Designing a minibinder against an ASCH domain-containing protein

The target is a bacterial ASCH domain-containing protein.

Target sequence: MTHTPPDPAGHKRHRPYRFGWYGDAGMGETLIQLILDGRKTASACPASEPEDIRAGETLVLIDKAGRERGRILVTRIETRRFDGFEAGLEGELGLPLERFREMFAAAEGRAPRPDEPMRVTHFELLP

Starting binder sequence: MFVISKELFKEVVKEMYEELYGDTPYLDDYIEDFYKRFTKEERLKFLRKLNELVKKKNPEKYRI

Every structure here is a computed model of the binder with its target, and every binding outcome is a prediction drawn from such models, not a measurement.

With the starting binder as the reference, what happens if we combine F2Y and S5G in its opening loop with E15K in helix 1?

Result: the combination is predicted to be very harmful. In the reference, binder S5 hydrogen-bonds to target E102, while binder E15 bonds to the backbone of target G23, D24 and A25 and forms a salt bridge with target K64. Glycine removes a hydroxyl and lysine reverses a charge, so either may be costly. The variant cannot be placed reliably, however, and F2Y may also contribute.

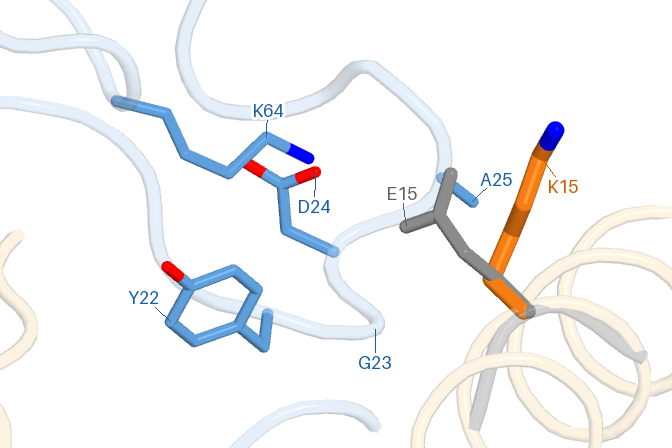
E15K beside target G23, D24, A25 and K64, with the old side chain gray, the new one orange and target residues blue. Each close-up shows one of several predicted models, with close polar atoms joined by dashes; the text follows the consensus of the predictions, so the two can differ.

How does the binder respond to Y62K, in its C-terminal tail?

Result: this substitution is predicted to be harmless, and the reference stays. The tyrosine rests against target W21, P46, A107 and E108, hydrogen-bonding to E108. Lysine keeps W21 and A107 and bonds to the A107 backbone instead, while binder K55 gains a salt bridge to target E49. The gains seem to offset the losses.

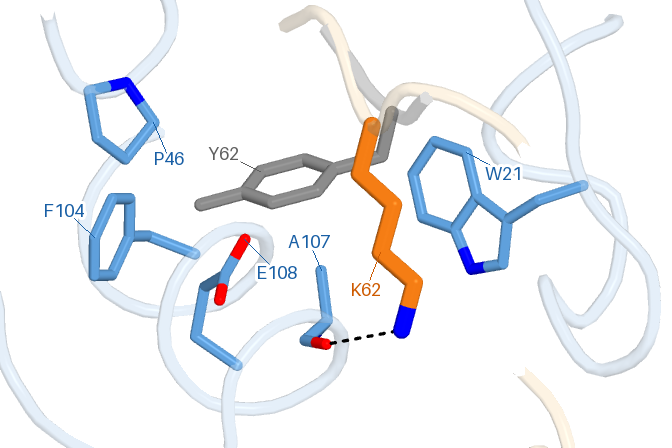
Y62K among target W21, P46, A107 and E108.

What about E15L in helix 1, together with E60H and R63H in the tail?

Result: these are predicted to be strongly harmful. All the original side chains form salt bridges: binder E15 with target K64, binder E60 with target R18, and binder R63 with target E51. R63 also hydrogen-bonds to target Y17 and the R18 backbone. Leucine and mostly neutral histidine are probably poor substitutes, but the model finds no dependable arrangement, and no single substitution can be blamed.

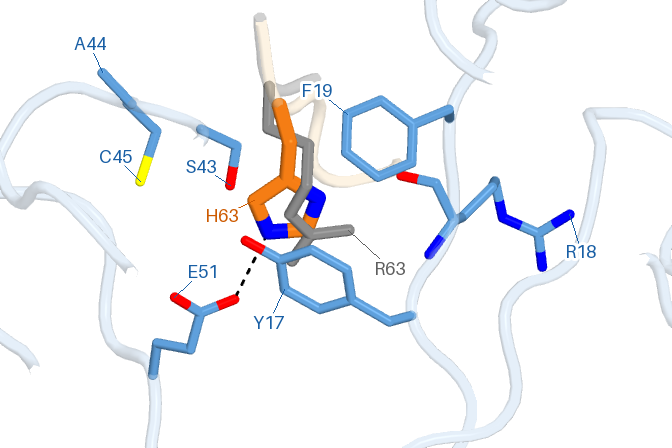
R63H near target Y17, R18, F19 and E51.

Suppose the only change is I4W, in the opening loop. What follows?

Result: on its own, I4W is predicted to be very harmful. The isoleucine lies against E102 and A106 on a target helix. With tryptophan the binder has no convincing placement, which suggests that the large ring does not fit this close approach.

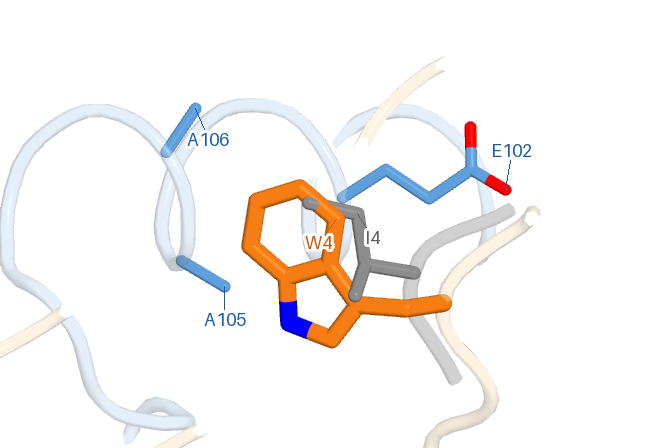
I4W next to target E102, A105 and A106.

Where do we end up with D23P, in the loop after helix 1, plus N58F and K61I in the tail?

Result: the set is predicted to be harmless, and it is not kept. Binder position 23 makes no lasting target contact, and position 58 touches target Y22 with either side chain. At binder position 61, a hydrogen bond to the backbone of target P50 gives way to contact with target C45, E49 and E51. Taken together, the changes look like an even exchange.

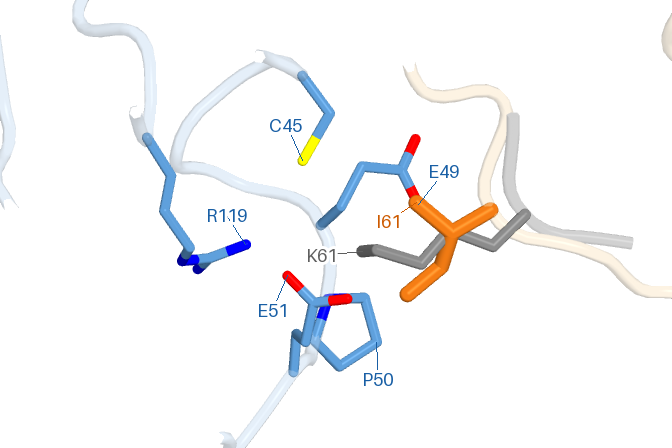
K61I beside target C45, E49, P50 and E51.

What does the tail substitution E60I do alone?

Result: it is predicted to be neutral, leaving the reference unchanged. The glutamate pairs with target R18 and touches target Y22. Isoleucine gives up the charge pair but lies against R18, W21 and Y22, and binder K61 picks up a salt bridge to target E51. Aromatic rings and the hydrocarbon stretch of an arginine plausibly make a good seat for a nonpolar side chain.

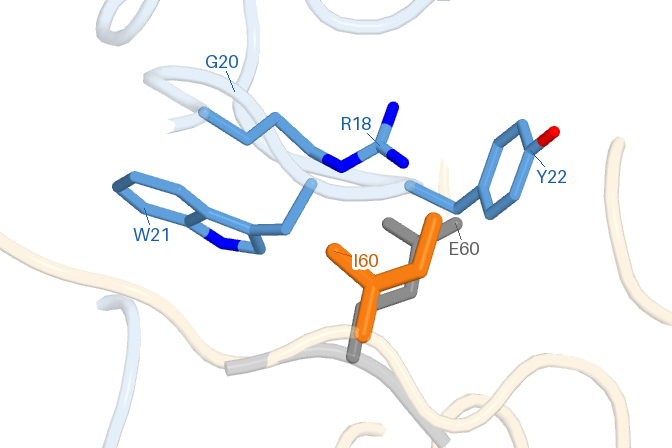
E60I with target R18, W21 and Y22.

How do S5H in the opening loop and N58K and Y62E in the tail fare together?

Result: the variant is predicted to be severely harmful to binding. It has no trustworthy position on the target, so we can reason only from the old contacts. Histidine may disrupt the bonds from binder S5 to target E102, and Y62E puts a negative charge where tyrosine bonds to the acidic target E108. N58K, beside target Y22, could matter as well.

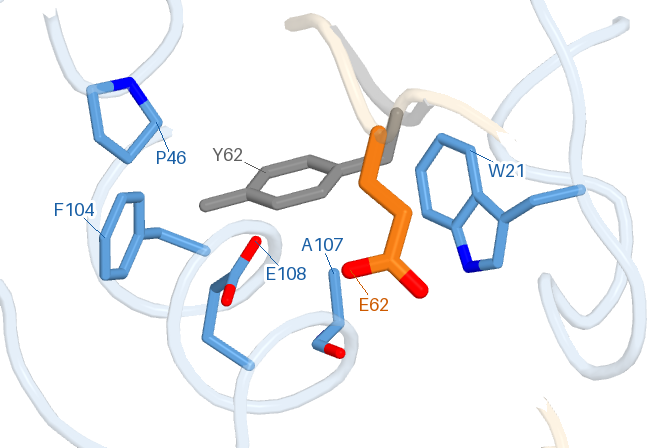
Y62E near target W21, A107 and E108.

And what if the binder's terminal residue changes, through I64H?

Result: this is predicted to be harmful. The isoleucine nestles among target L31, F100, M103 and F104, while its backbone hydrogen-bonds to target K40 and A44. Histidine preserves those bonds and reaches target W21, but loses L31 and M103. Since the backbone stays anchored, the likely cost is a polar ring in a hydrophobic pocket.

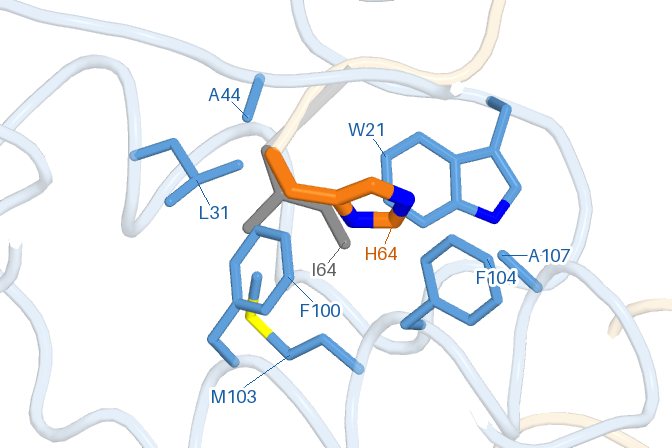
I64H among target W21, L31, F100, M103 and F104.

What comes of joining V3D, in the opening loop, to E60I and Y62K?

Result: together they are predicted to be helpful, and this variant becomes the reference. Binder I60 again covers target R18, W21 and Y22, binder K62 bonds to the target A107 backbone, and binder K55 pairs with target E49. Binder V3 only grazes target E102, and aspartate makes no stable contact. Each tail substitution is neutral alone, so the gain may come from their combination or from V3D; the contacts do not settle which.

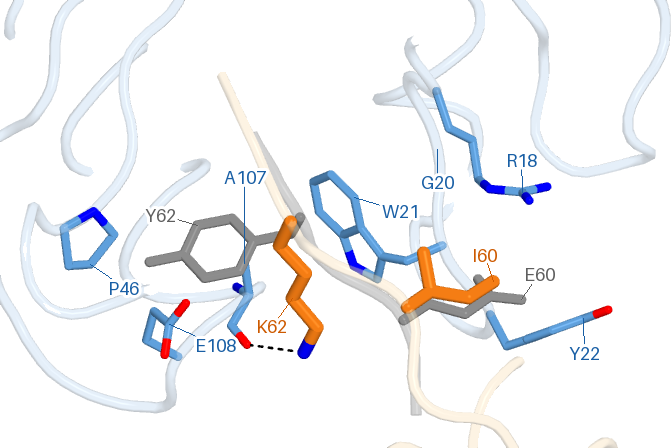
Y62K and E60I with target R18, W21, Y22, A107 and E108.

From this reference, what is the effect of I4V and S5K in the opening loop with L47E in helix 3?

Result: the effect is predicted to be very harmful. Binder I4 sits against target A106, binder S5 bonds to target E102, and binder L47 brushes target A105, A106 and G109. Shortening the isoleucine, losing the hydroxyl or adding a charge near those small residues could each unsettle the fit. No reliable complex emerges to tell them apart.

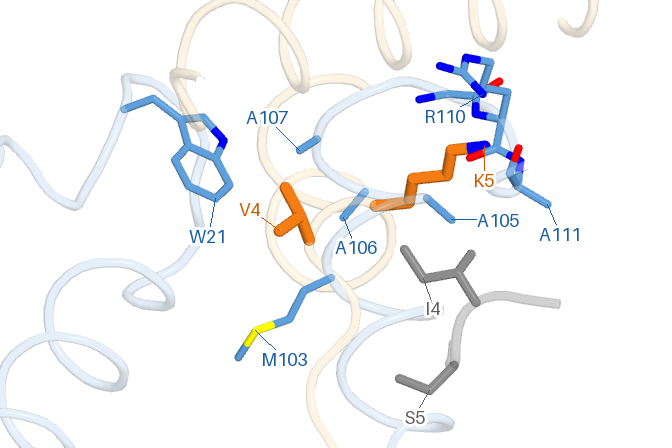
I4V and S5K, overlaid on the reference's pose, with target M103, A105, A106 and A107.

What should we expect from E11P and E19Q in helix 1, along with L44M in helix 3?

Result: the trio is predicted to be harmful. The contacts do not explain it: binder P11 meets target A25 more fully, binder Q19 keeps target Y22, and binder M44 extends from target G109 to A105 and R110. Proline lacks the backbone hydrogen that a helix relies on, so a weakened helix 1 is a reasonable but unproven explanation.

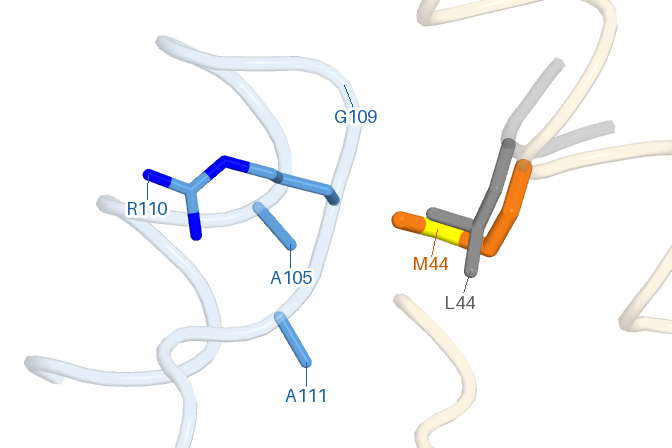
L44M beside target A105, G109 and R110.

How does K61I behave when it is the only substitution?

Result: here it is predicted to be harmful. In this reference, binder K61 has a salt bridge to target E51 as well as its bond to the target P50 backbone. Isoleucine again leans on target C45, E49 and E51, but that apparently does not repay the lost charge pair on an acidic patch.

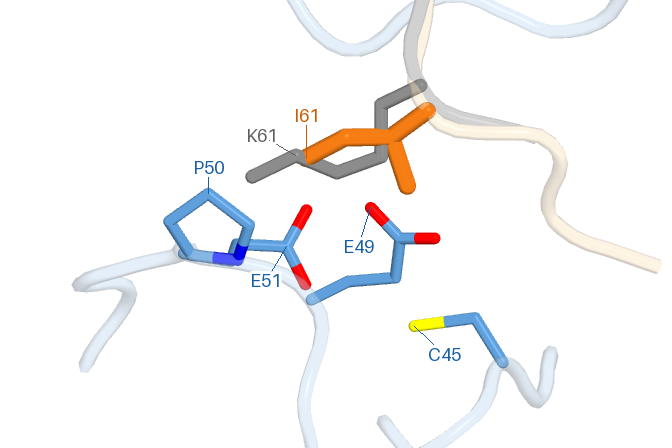
K61I with target C45, E49, P50 and E51.

What does M16L, in helix 1, do to the design?

Result: M16L is predicted to be helpful and is carried into the reference. Methionine and leucine both rest on target G23, so the contacts offer no explanation. Leucine is less flexible and well suited to helices, and it may steady this part of the binder.

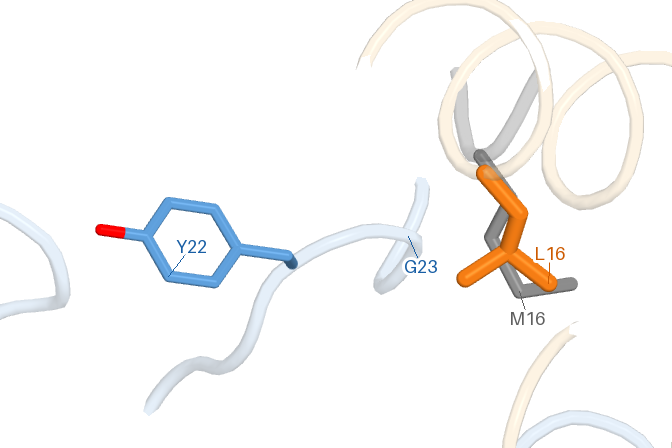
M16L next to target Y22 and G23.

Now take E11Q in helix 1 with N58F and K61I in the tail. Which way does it go?

Result: the combination is predicted to be helpful, and all of it enters the reference. Binder Q11 keeps target A25, binder F58 keeps target Y22, and binder I61 meets target C45, E49 and E51. This time the outgoing lysine has no salt bridge to E51, which may make it cheaper to replace. An aromatic partner for Y22 or the loss of charge at binder position 11 could supply the gain, but neither is tested alone.

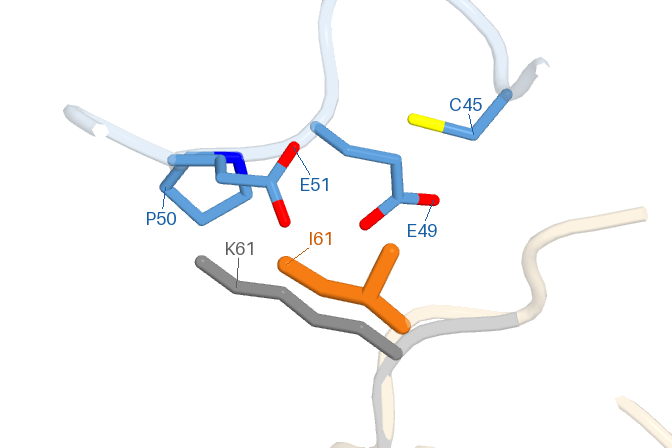
K61I against target C45, E49, P50 and E51.

What happens with V12T in helix 1, K55R in helix 3 and I60G in the tail?

Result: these substitutions are predicted to be harmful. Binder position 12 stays at the fringe of the interface, and binder R55 retains the salt bridge to target E49. Glycine, though, loses the isoleucine's hold on target R18, W21 and Y22 and may loosen the tail. That makes I60G the likeliest cause, although it is not isolated.

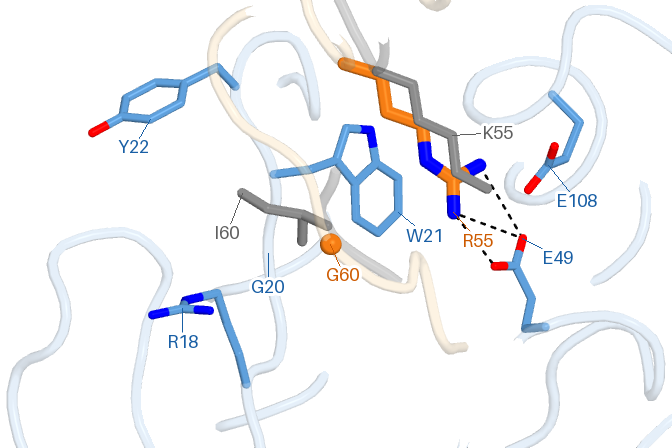
I60G and K55R with target R18, W21, Y22 and E49.

How about Y35W in helix 2, F46L in helix 3 and P59G in the tail?

Result: this set is predicted to be very harmful. None of these positions holds a steady contact with the target before or after, and the interface shifts only a little. The cause probably lies within the binder, where resized side chains could disturb the fit between helices, and glycine could free a turn that proline restrains.

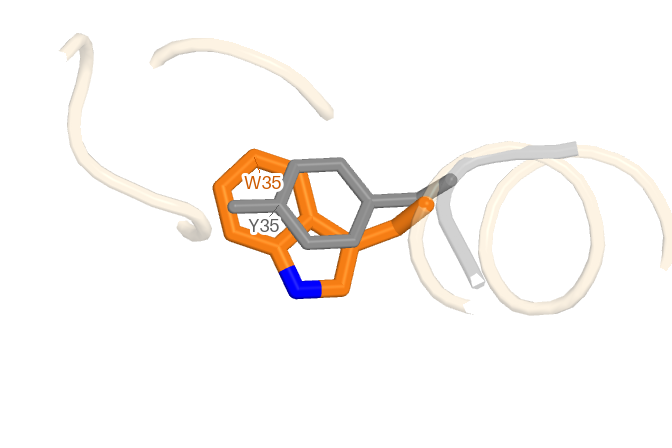
Y35W in the binder, with no target residue near enough to draw.

What do F9W in helix 1, L44F in helix 3 and I61Q in the tail add up to?

Result: they are predicted to be harmless, and the reference stands. Binder position 9 has no lasting target contact with either ring. Binder F44 spreads from target G109 onto A105 and R110, and binder R48 gains a bond to the G109 backbone, while binder Q61 only skims the patch around target C45. These shifts may cancel out.

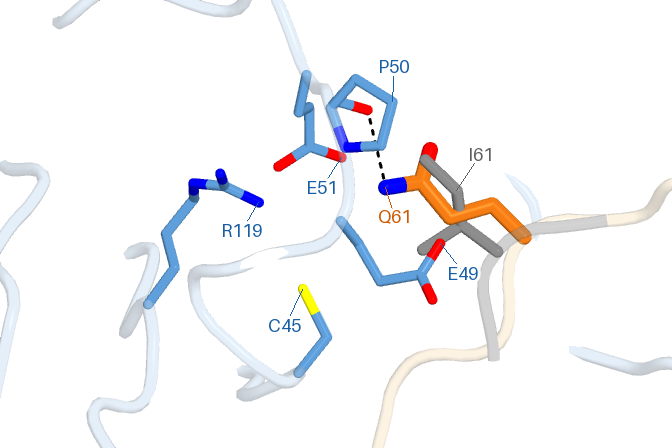
I61Q near target C45, E49, P50, E51 and R119.

The best design overall carries V3D, E11Q, M16L, N58F, E60I, K61I and Y62K. It is predicted to bind far better than the start, and its interface is modeled with confidence.

Final binder sequence: MFDISKELFKQVVKELYEELYGDTPYLDDYIEDFYKRFTKEERLKFLRKLNELVKKKFPIIKRI

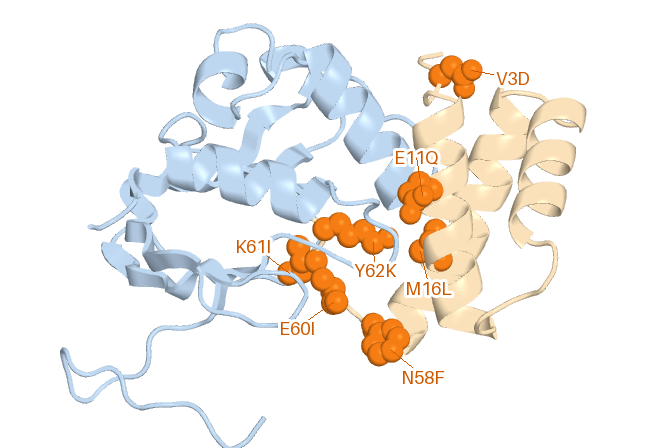
The whole final complex, with the target pale blue, the binder pale orange and the side chains that differ from the start as orange spheres.

So what does this target want from a binder? The predictions favor a tail ending in a hydrophobic side chain, with binder I64 in the pocket of target L31, F100, M103 and F104. Beside it, binder R63 bonds to target Y17, R18 and E51. The favored tail also brings nonpolar F58 and I60 to the surface around target Y22, and K62 to target W21 and A107, though these substitutions help only as parts of combinations. Binder position 61 depends on context, with lysine preferred when it pairs with target E51.

Elsewhere, the predictions favor keeping binder I4 against target A106, a small hydrogen-bonding S5 at target E102, an acidic E15 at the backbone of target D24 and A25, and a leucine at binder position 16 over target G23. They argue directly against tryptophan at binder position 4 and histidine at 64. Less directly, since the evidence comes from grouped substitutions, they discourage replacing binder S5, E15 or R63, putting an acid at 62, proline in helix 1 or glycine at 60, and disturbing Y35, F46 and P59, which may hold the binder in shape.